Engineer: The target is a DUF3060 domain-containing protein from Mycolicibacterium, possibly a single domain of it: MVAGLLTVPLAVGAPHAAAVNDDTHIVGTGVTQTLDCHGGTLFVNGSGNNITAFGTCWAVTVQGSSNTVIADTIINDVTAYGFNQTVIFHNGDPALIDVGHQLGLGNRLNKIP

The starting nanobody, numbered sequentially along the chain, is: QVQLVESGGRLVQTGGSLRLSCAASGDTDRIVLSGWFRQAPGKEREFVAAITTRSGFSYYADSVAGRFTISRDNAKNTVALQMNSLKPEDTAIYYCAAVVRYSRGDLSGYWGQGTQVTVSS

Computed backbone of the complex, before any changes:
């Protein structure tokens, strides 16, 4: 009779995955860039920047004017300070925090499947 | 809640300078965005300048960029607008505004009563 071996269930989430998630900072005017968030937060600071973020972003924060971010997946939040900024994403259920909307500043934060 | 009181509006000559101040009271520790708007007679209120509380990032309407500077004194809970190279088209009632964040998705906007700035030819 073989004593039943209890397989230890699932490894505790690998602590090393958190260490590879670096935040990305875009600072500029009229920057057009495609990037991978690699699970980190994307910060876009400035004017008229156009960013395409593939992969998974933890969060997206836009500060300034007329910035556009098109993302694939956003997990935790989208936060907009300033005006005339657009963040569009396809997947995730982040909190949509439009600080500028309280003053009528025309930010747009939308999920578009 | 937050209360905002503007001061410093007056008559100045074209090319002159003026500094506006906005004093905040109430839930001032929760202010996440402060700004200035203006409204000329017969026109809609328009954005002038804003500053974020934590990062100190400022941004301006194109019509005032390079001439106006927004700043925040966290110790005094005041926001200032330094206006240089003033033009007659800068004549307006200037309003202080702030956004307060009570929780992750709970935001409220507050407005002051306004201060008149008049720029003569």
């Amino acid at each position: 009779m073989v004593a039943g071996l209890l397989t230890v269930p699932l490894a505790v989430g690998a602590p090393h995955a958190a260490a590879v998630n670096d935040d990305t900072h875009i600072v500029g005017t009229g920057v057009t860039q495609t990037l991978d968030c690699h699970g980190g937060t994307l910060f876009v600071n400035g004017s008229g920047n156009n960013i395409t973020a593939f992969g998974t972003c933890w969060a997206v924060t836009v500060q300034g004017s007329s910035n556009t971010v098109i993302a694939d997946t956003i997990i935790n939040d989208v936060t907009a300070y300033g005006f005339n900024q657009t963040v569009i994403f396809h997947n995730g259920d982040p909190a949509l925090i439009d600080v500028g909307h309280q003053l009528g500043l025309g930010n747009r934060l939308n999920k578009i499947p | 809640q937050v209360q905002l009181v503007e001061s410093g509006g007056r008559l100045v000559q074209t090319g002159g300078s003026l500094r506006l101040s906005c004093a905040a009271s109430g839930d001032t520790d929760r202010i996440v965005l402060s700004g200035w708007f203006r409204q000329a007679p017969g026109k809609e209120r328009e954005f002038v300048a804003a500053i974020t509380t934590r990062s100190g990032f400022s941004y301006y309407a194109d019509s005032v960029a390079g001439r106006f500077t927004i700043s925040r004194d966290n110790a005094k809970n005041t926001v200032a607008l330094q206006m240089n190279s003033l033009k007659p088209e800068d004549t307006a009632i200037y309003y202080c505004a702030a956004v307060v964040r009570y929780s992750r998705g709970d935001l409220s906007g507050y407005w002051g009563q306004g201060t008149q700035v008049t720029v003569s030819s």

Analyst: Every structure and binding effect here is computed, not measured.

Engineer: Binder Y59, in CDR2, lies against target G64, G82 and F83 and hydrogen-bonds to the G82 backbone. Is binding impaired by Y59L?

Analyst: No, it's predicted to be preserved. Leucine loses the hydrogen bond and G64 but keeps G82 and F83, so nonpolar contact may be enough here. The starting design remains our template, the best so far.

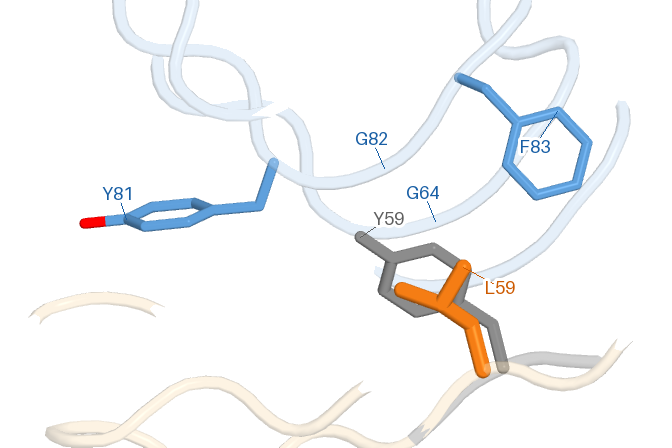
Y59L beside target G64, G82 and F83, with the old side chain gray, the new one orange and target residues blue. Here and below, any dashes link polar atoms that lie close in one sampled model; the text goes by what most predictions agree on, which may be fewer bonds.

Engineer: In CDR1, binder V32 touches target Y81 and V99; in CDR3, binder A97 touches target L103. Is binding better after V32F+A97Y, or not?

Analyst: Not. It's predicted to be far worse, with no reliable placement on the target. Both substitutions put rings where small side chains fit, so either could crowd the interface.

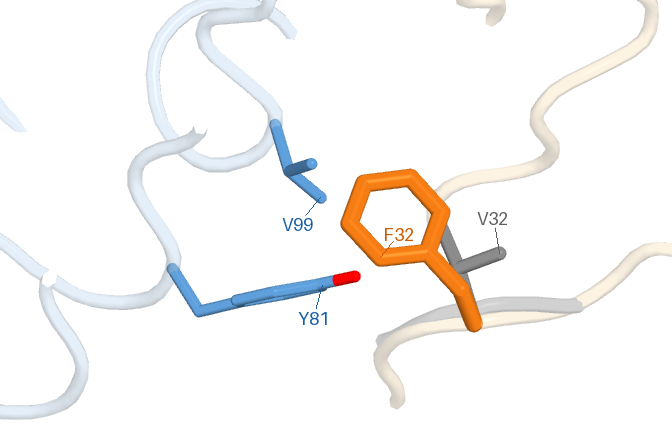
V32F overlaid on the template's pose, near target Y81 and V99.

Engineer: Binder F57 in CDR2 covers target N45, G46, Q63 and G64, and binder V99 in CDR3 meets target V99, Q102 and L103. What would you expect F57L+Y59L+V99F to do to binding, if anything?

Analyst: Probably weaken it greatly; no dependable complex emerges. Y59L is tolerated alone, which points to the lost ring at 57, the added bulk at 99, or the combination.

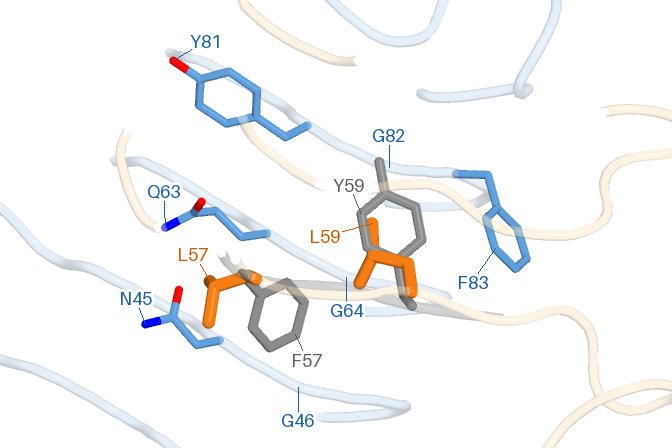
F57L and Y59L overlaid on the template's pose, near target N45, Q63, G64 and F83.

Engineer: Binder L107, in CDR3, rests against target V99 and Q102. Is binding impaired by L107Y?

Analyst: Yes, it's predicted to be impaired. Tyrosine keeps both contacts and reaches target I97, while binder Y59 picks up target Y81. Those gains don't explain the decline, though a rigid ring may fit less well than leucine.

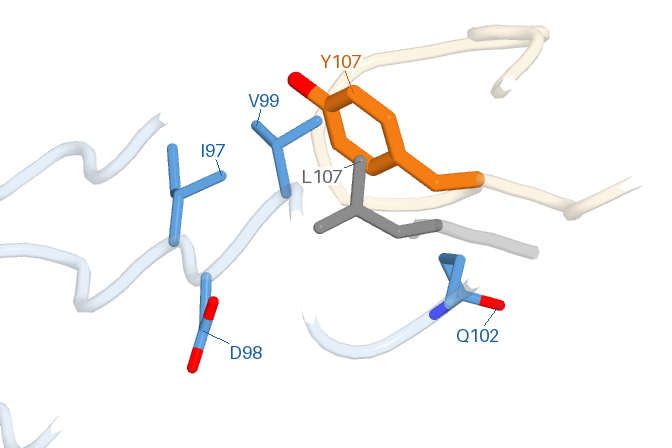
L107Y beside target I97, V99 and Q102.

Engineer: Take binder Y59 by target F83 again, with binder A97 by target L103. Is binding better after Y59L+A97W, or not?

Analyst: Not. The prediction is far worse, and the binding mode becomes uncertain. Since Y59L alone is neutral, tryptophan is the main suspect. Together with the A97Y design, this suggests little room beside target L103.

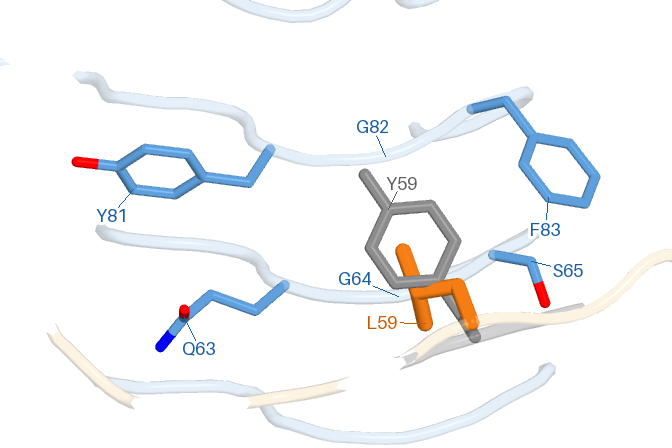
Y59L overlaid on the template's pose, near target G64, G82 and F83.

Engineer: Binder L33 in CDR1 touches target V99, binder F57 covers the patch around target Q63, and binder R104 in CDR3 hydrogen-bonds to target N76, backbone included. What would you expect from L33K+F57M+R104D?

Analyst: Probably much weaker binding, with no trustworthy pose. This puts a positive charge by a nonpolar residue, removes a ring and reverses another charge, and their effects can't be separated.

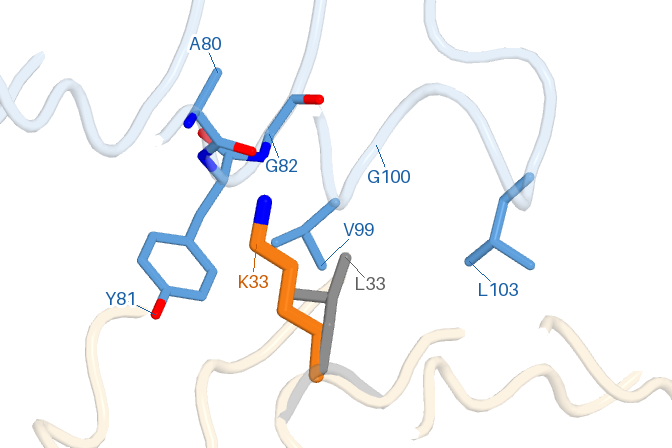
L33K overlaid on the template's pose, near target Y81, V99 and L103.

Engineer: Binder L33 and L107 both touch target V99, L107 also meets target Q102, and binder S108 just grazes Q102. Is binding impaired by L33I+L107V+S108T?

Analyst: Yes, severely in the prediction, which finds no convincing arrangement. The substitutions look mild, but each branches next to the backbone, which may strain the loops. Valine also has less reach than leucine.

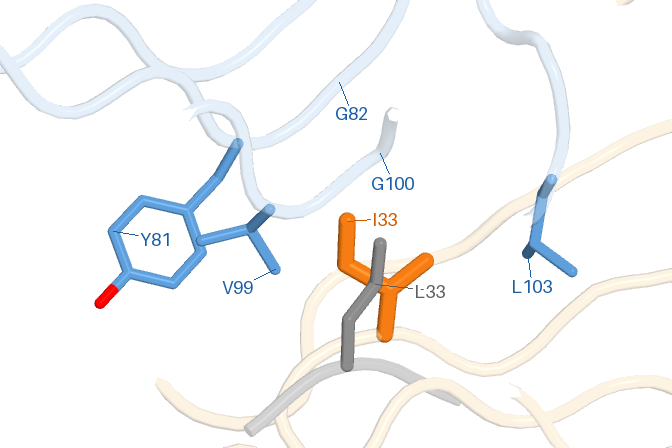
L33I near target Y81, V99 and L103.

Engineer: Back to binder Y59, against target G64, G82 and F83. Is binding better after Y59Q, or not?

Analyst: Not. It's predicted to be worse. Glutamine still touches G64 and F83 and hydrogen-bonds to the G64 backbone, but loses G82. As leucine is tolerated without any hydrogen bond, a hydrophobic surface seems to matter more.

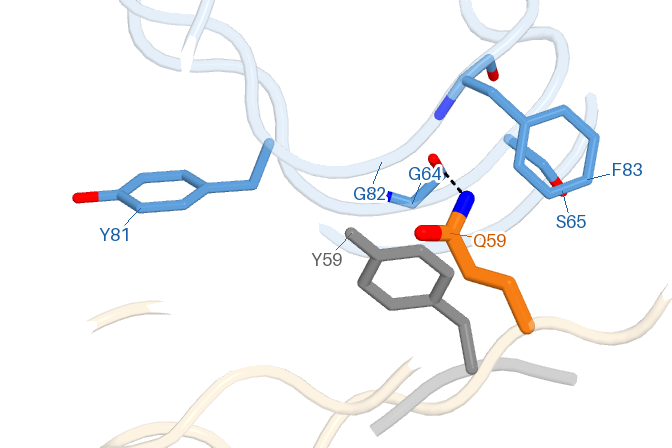
Y59Q beside target G64, G82 and F83.

Engineer: What would you expect L107F to do, replacing the binder leucine against target V99 and Q102?

Analyst: Probably weaken binding greatly. As with tyrosine, the ring adds target I97 and binder Y59 gains target Y81. So tyrosine's hydroxyl is unlikely to be the problem, and ring shape may be. The contacts don't show why phenylalanine fares worse.

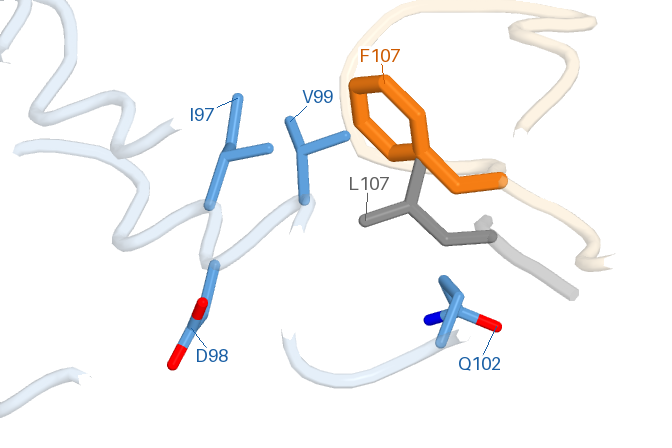
L107F beside target I97, V99 and Q102.

Engineer: Binder Y59 hydrogen-bonds to target G82, and binder R104 to target N76. Is binding impaired by Y59R+R104S?

Analyst: Yes, it's predicted to suffer. R59 keeps only target F83, S104 makes no lasting contact, and the nanobody shifts. Binder L33 gains target F83 and L103, and binder A50 gains F83. But binder F37, F47 and T52 lose target L105, F83 and Y81, respectively. Either substitution may have loosened an anchor.

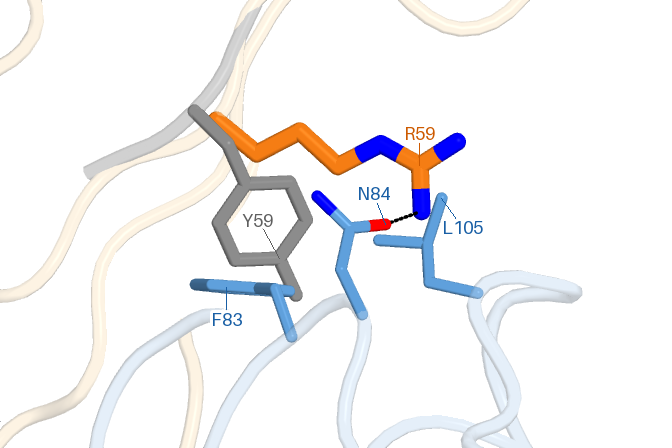
Y59R near target F83, N84 and L105, with the old binder overlaid on the new pose.

Engineer: Binder F57 covers target N45, G46, Q63 and G64, while binder G109 in CDR3 brushes target Q102 and L103. Is binding better after F57G+G109D, or not?

Analyst: Not. It's predicted to be far worse, with no credible docking. Glycine strips away a broad contact surface, and aspartate brings charge near a leucine. Either could be responsible.

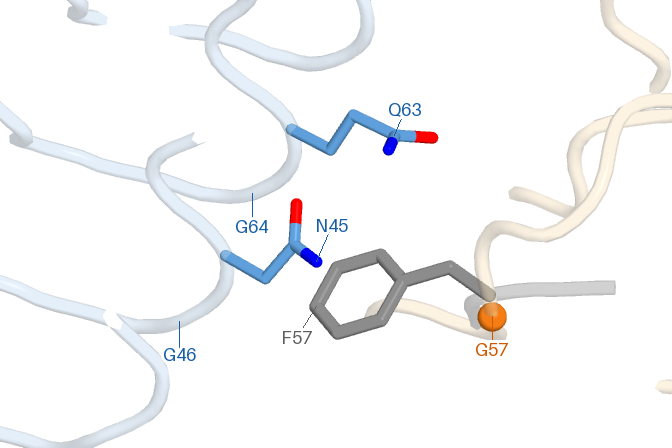
F57G overlaid on the template's pose, near target N45, G46, Q63 and G64.

Engineer: Binder V32 touches target Y81 and V99, while binder S103 and G105 in CDR3 make no consistent contact. What would you expect from V32I+S103G+G105T?

Analyst: Probably stronger binding, and this becomes the template. I32 keeps only target V99, G103 stays clear, and T105 skims target A95 and I97. Binder Y59 gains a hydrogen bond to the target's Y81 backbone. Moving the glycine may help CDR3 settle, but no single substitution can be credited.

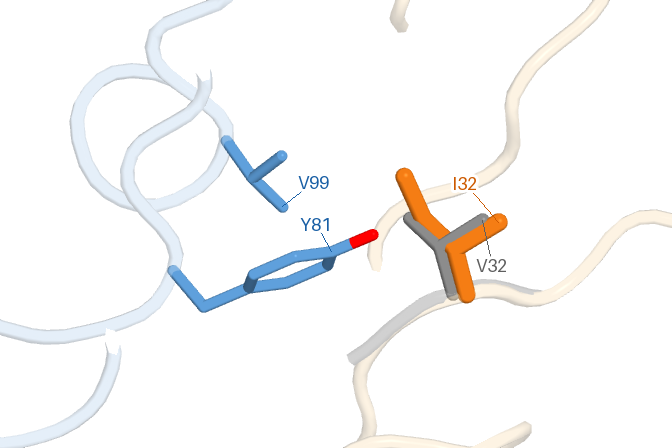
V32I beside target Y81 and V99.

Engineer: Binder T52 in CDR2 lies against target Y81, and binder R101 in CDR3 grazes target I97. Is binding impaired by T52V+R101Q?

Analyst: Not at all; it's predicted to be enhanced, so both carry forward. V52 keeps Y81, Q101 loses touch with the target, and binder L107 now reaches I97. Swapping a hydroxyl for a methyl may suit the tyrosine ring, or removing arginine may help leucine settle.

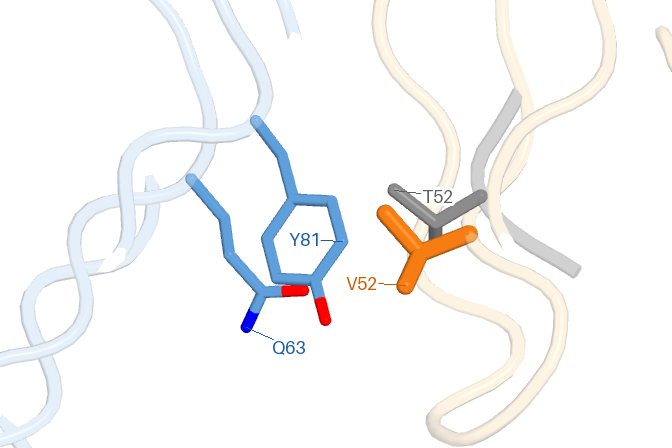
T52V beside target Q63 and Y81.

Engineer: Binder G109 lightly touches target Q102 and L103. Is binding better after G109A, or not?

Analyst: Not better; essentially unchanged in the prediction, so the template stands. Alanine rests on Q102, but binder A97 loses L103 and binder L107 loses target I97. Binder Y59 trades its backbone hydrogen bond from target Y81 to G82. The gains and losses may cancel.

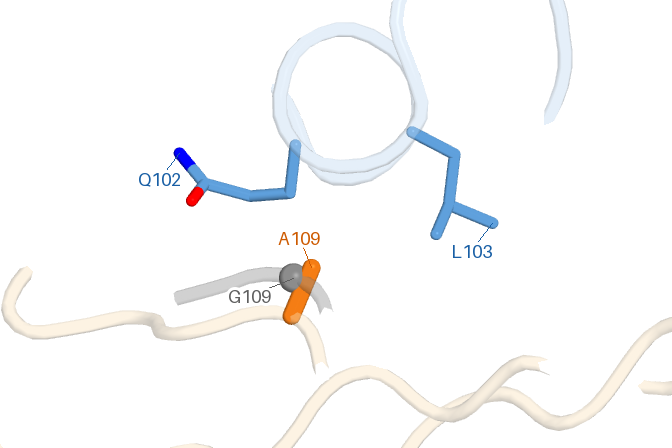
G109A beside target Q102 and L103.

Engineer: Binder F57 now touches target N45, Q63 and G64, and binder L107 touches target I97, V99 and Q102. What would you expect from F57Y+L107Q?

Analyst: Probably far weaker binding. Y57 loses N45, and Q107 gives up its packing for a hydrogen bond from its backbone to Q102. Binder V99 also loses Q102, and binder Y59 its bond to target Y81. Lost hydrophobic contact at 107 is a plausible cause, though the hydroxyl at 57 may contribute.

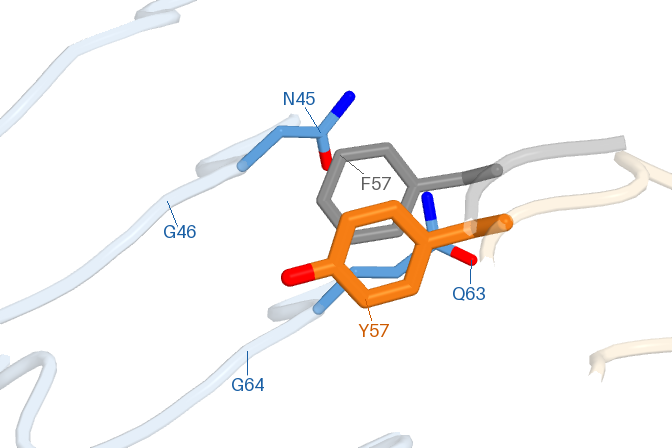
F57Y beside target N45, Q63 and G64.

Engineer: Binder L33 rests against target V99. Is binding impaired by L33E?

Analyst: Not at all; it's predicted to improve, giving a new template. Glutamate keeps V99 and adds target Y81. Binder Y59's hydrogen bond moves from target Y81 to G82, and binder A97 loses target L103. Glutamate's methylenes may pack while its charge stays hydrated, but no salt bridge appears, and the contacts only partly explain the gain.

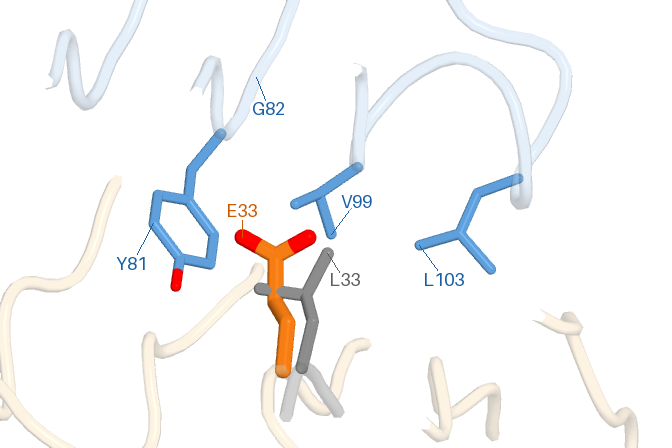
L33E beside target Y81, V99 and L103.

Engineer: Binder R104 hydrogen-bonds to target N76 and lies against target A95, while binder S108 skims target Q102. Is binding better after R104Q+S108D, or not?

Analyst: Not better; predicted binding is about the same, so neither is kept. Q104 retains A95 without the hydrogen bonds, and D108 still just brushes Q102. Those bonds may be dispensable, unless aspartate compensates.

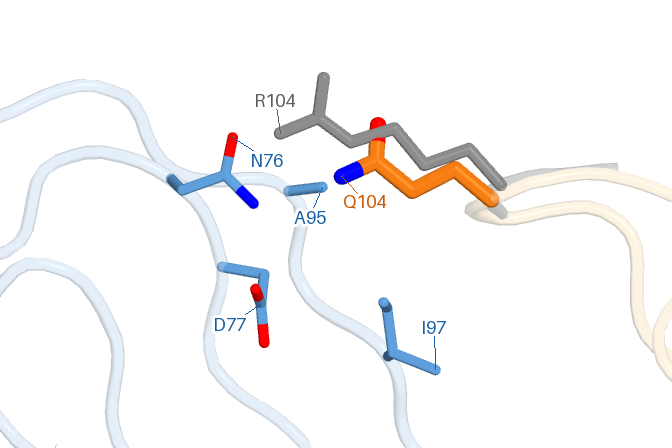
R104Q beside target N76, A95 and I97.

Engineer: Which design is best overall?

Analyst: The one carrying V32I+L33E+T52V+R101Q+S103G+G105T, with a confidently modelled interface and far better predicted binding than the start: QVQLVESGGRLVQTGGSLRLSCAASGDTDRIIESGWFRQAPGKEREFVAAIVTRSGFSYYADSVAGRFTISRDNAKNTVALQMNSLKPEDTAIYYCAAVVQYGRTDLSGYWGQGTQVTVSS

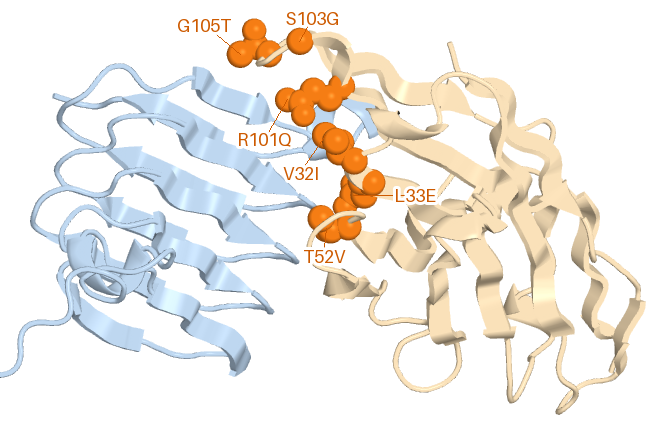
The final complex, with the target pale blue, the binder pale orange and side chains that differ from the start as orange spheres.

Engineer: What does this target want from a binder?

Analyst: The predictions favor well-fitted, mostly hydrophobic coverage of two areas. Around the helical target residues V99, Q102 and L103, they favor aliphatic side chains at binder 32, 99 and 107. The binder's framework adds aromatics, none of them varied: F37 and W111 on target L103, and F37 and F47 on target L105.

Around target Y81 to F83, they favor glutamate at binder 33, valine at 52 and tyrosine or leucine at 59. Nearby, binder F57 covers target N45 and Q63, and binder S55 hydrogen-bonds to Q63. Binder R104's bonds to target N76 look less essential.

They argue against rings at binder 107 and glutamine at 59. From combined substitutions only, they also caution against bulk at 97, arginine at 59, a shorter or polar residue at 107, and replacing F57. Extra contacts alone don't ensure better predicted binding.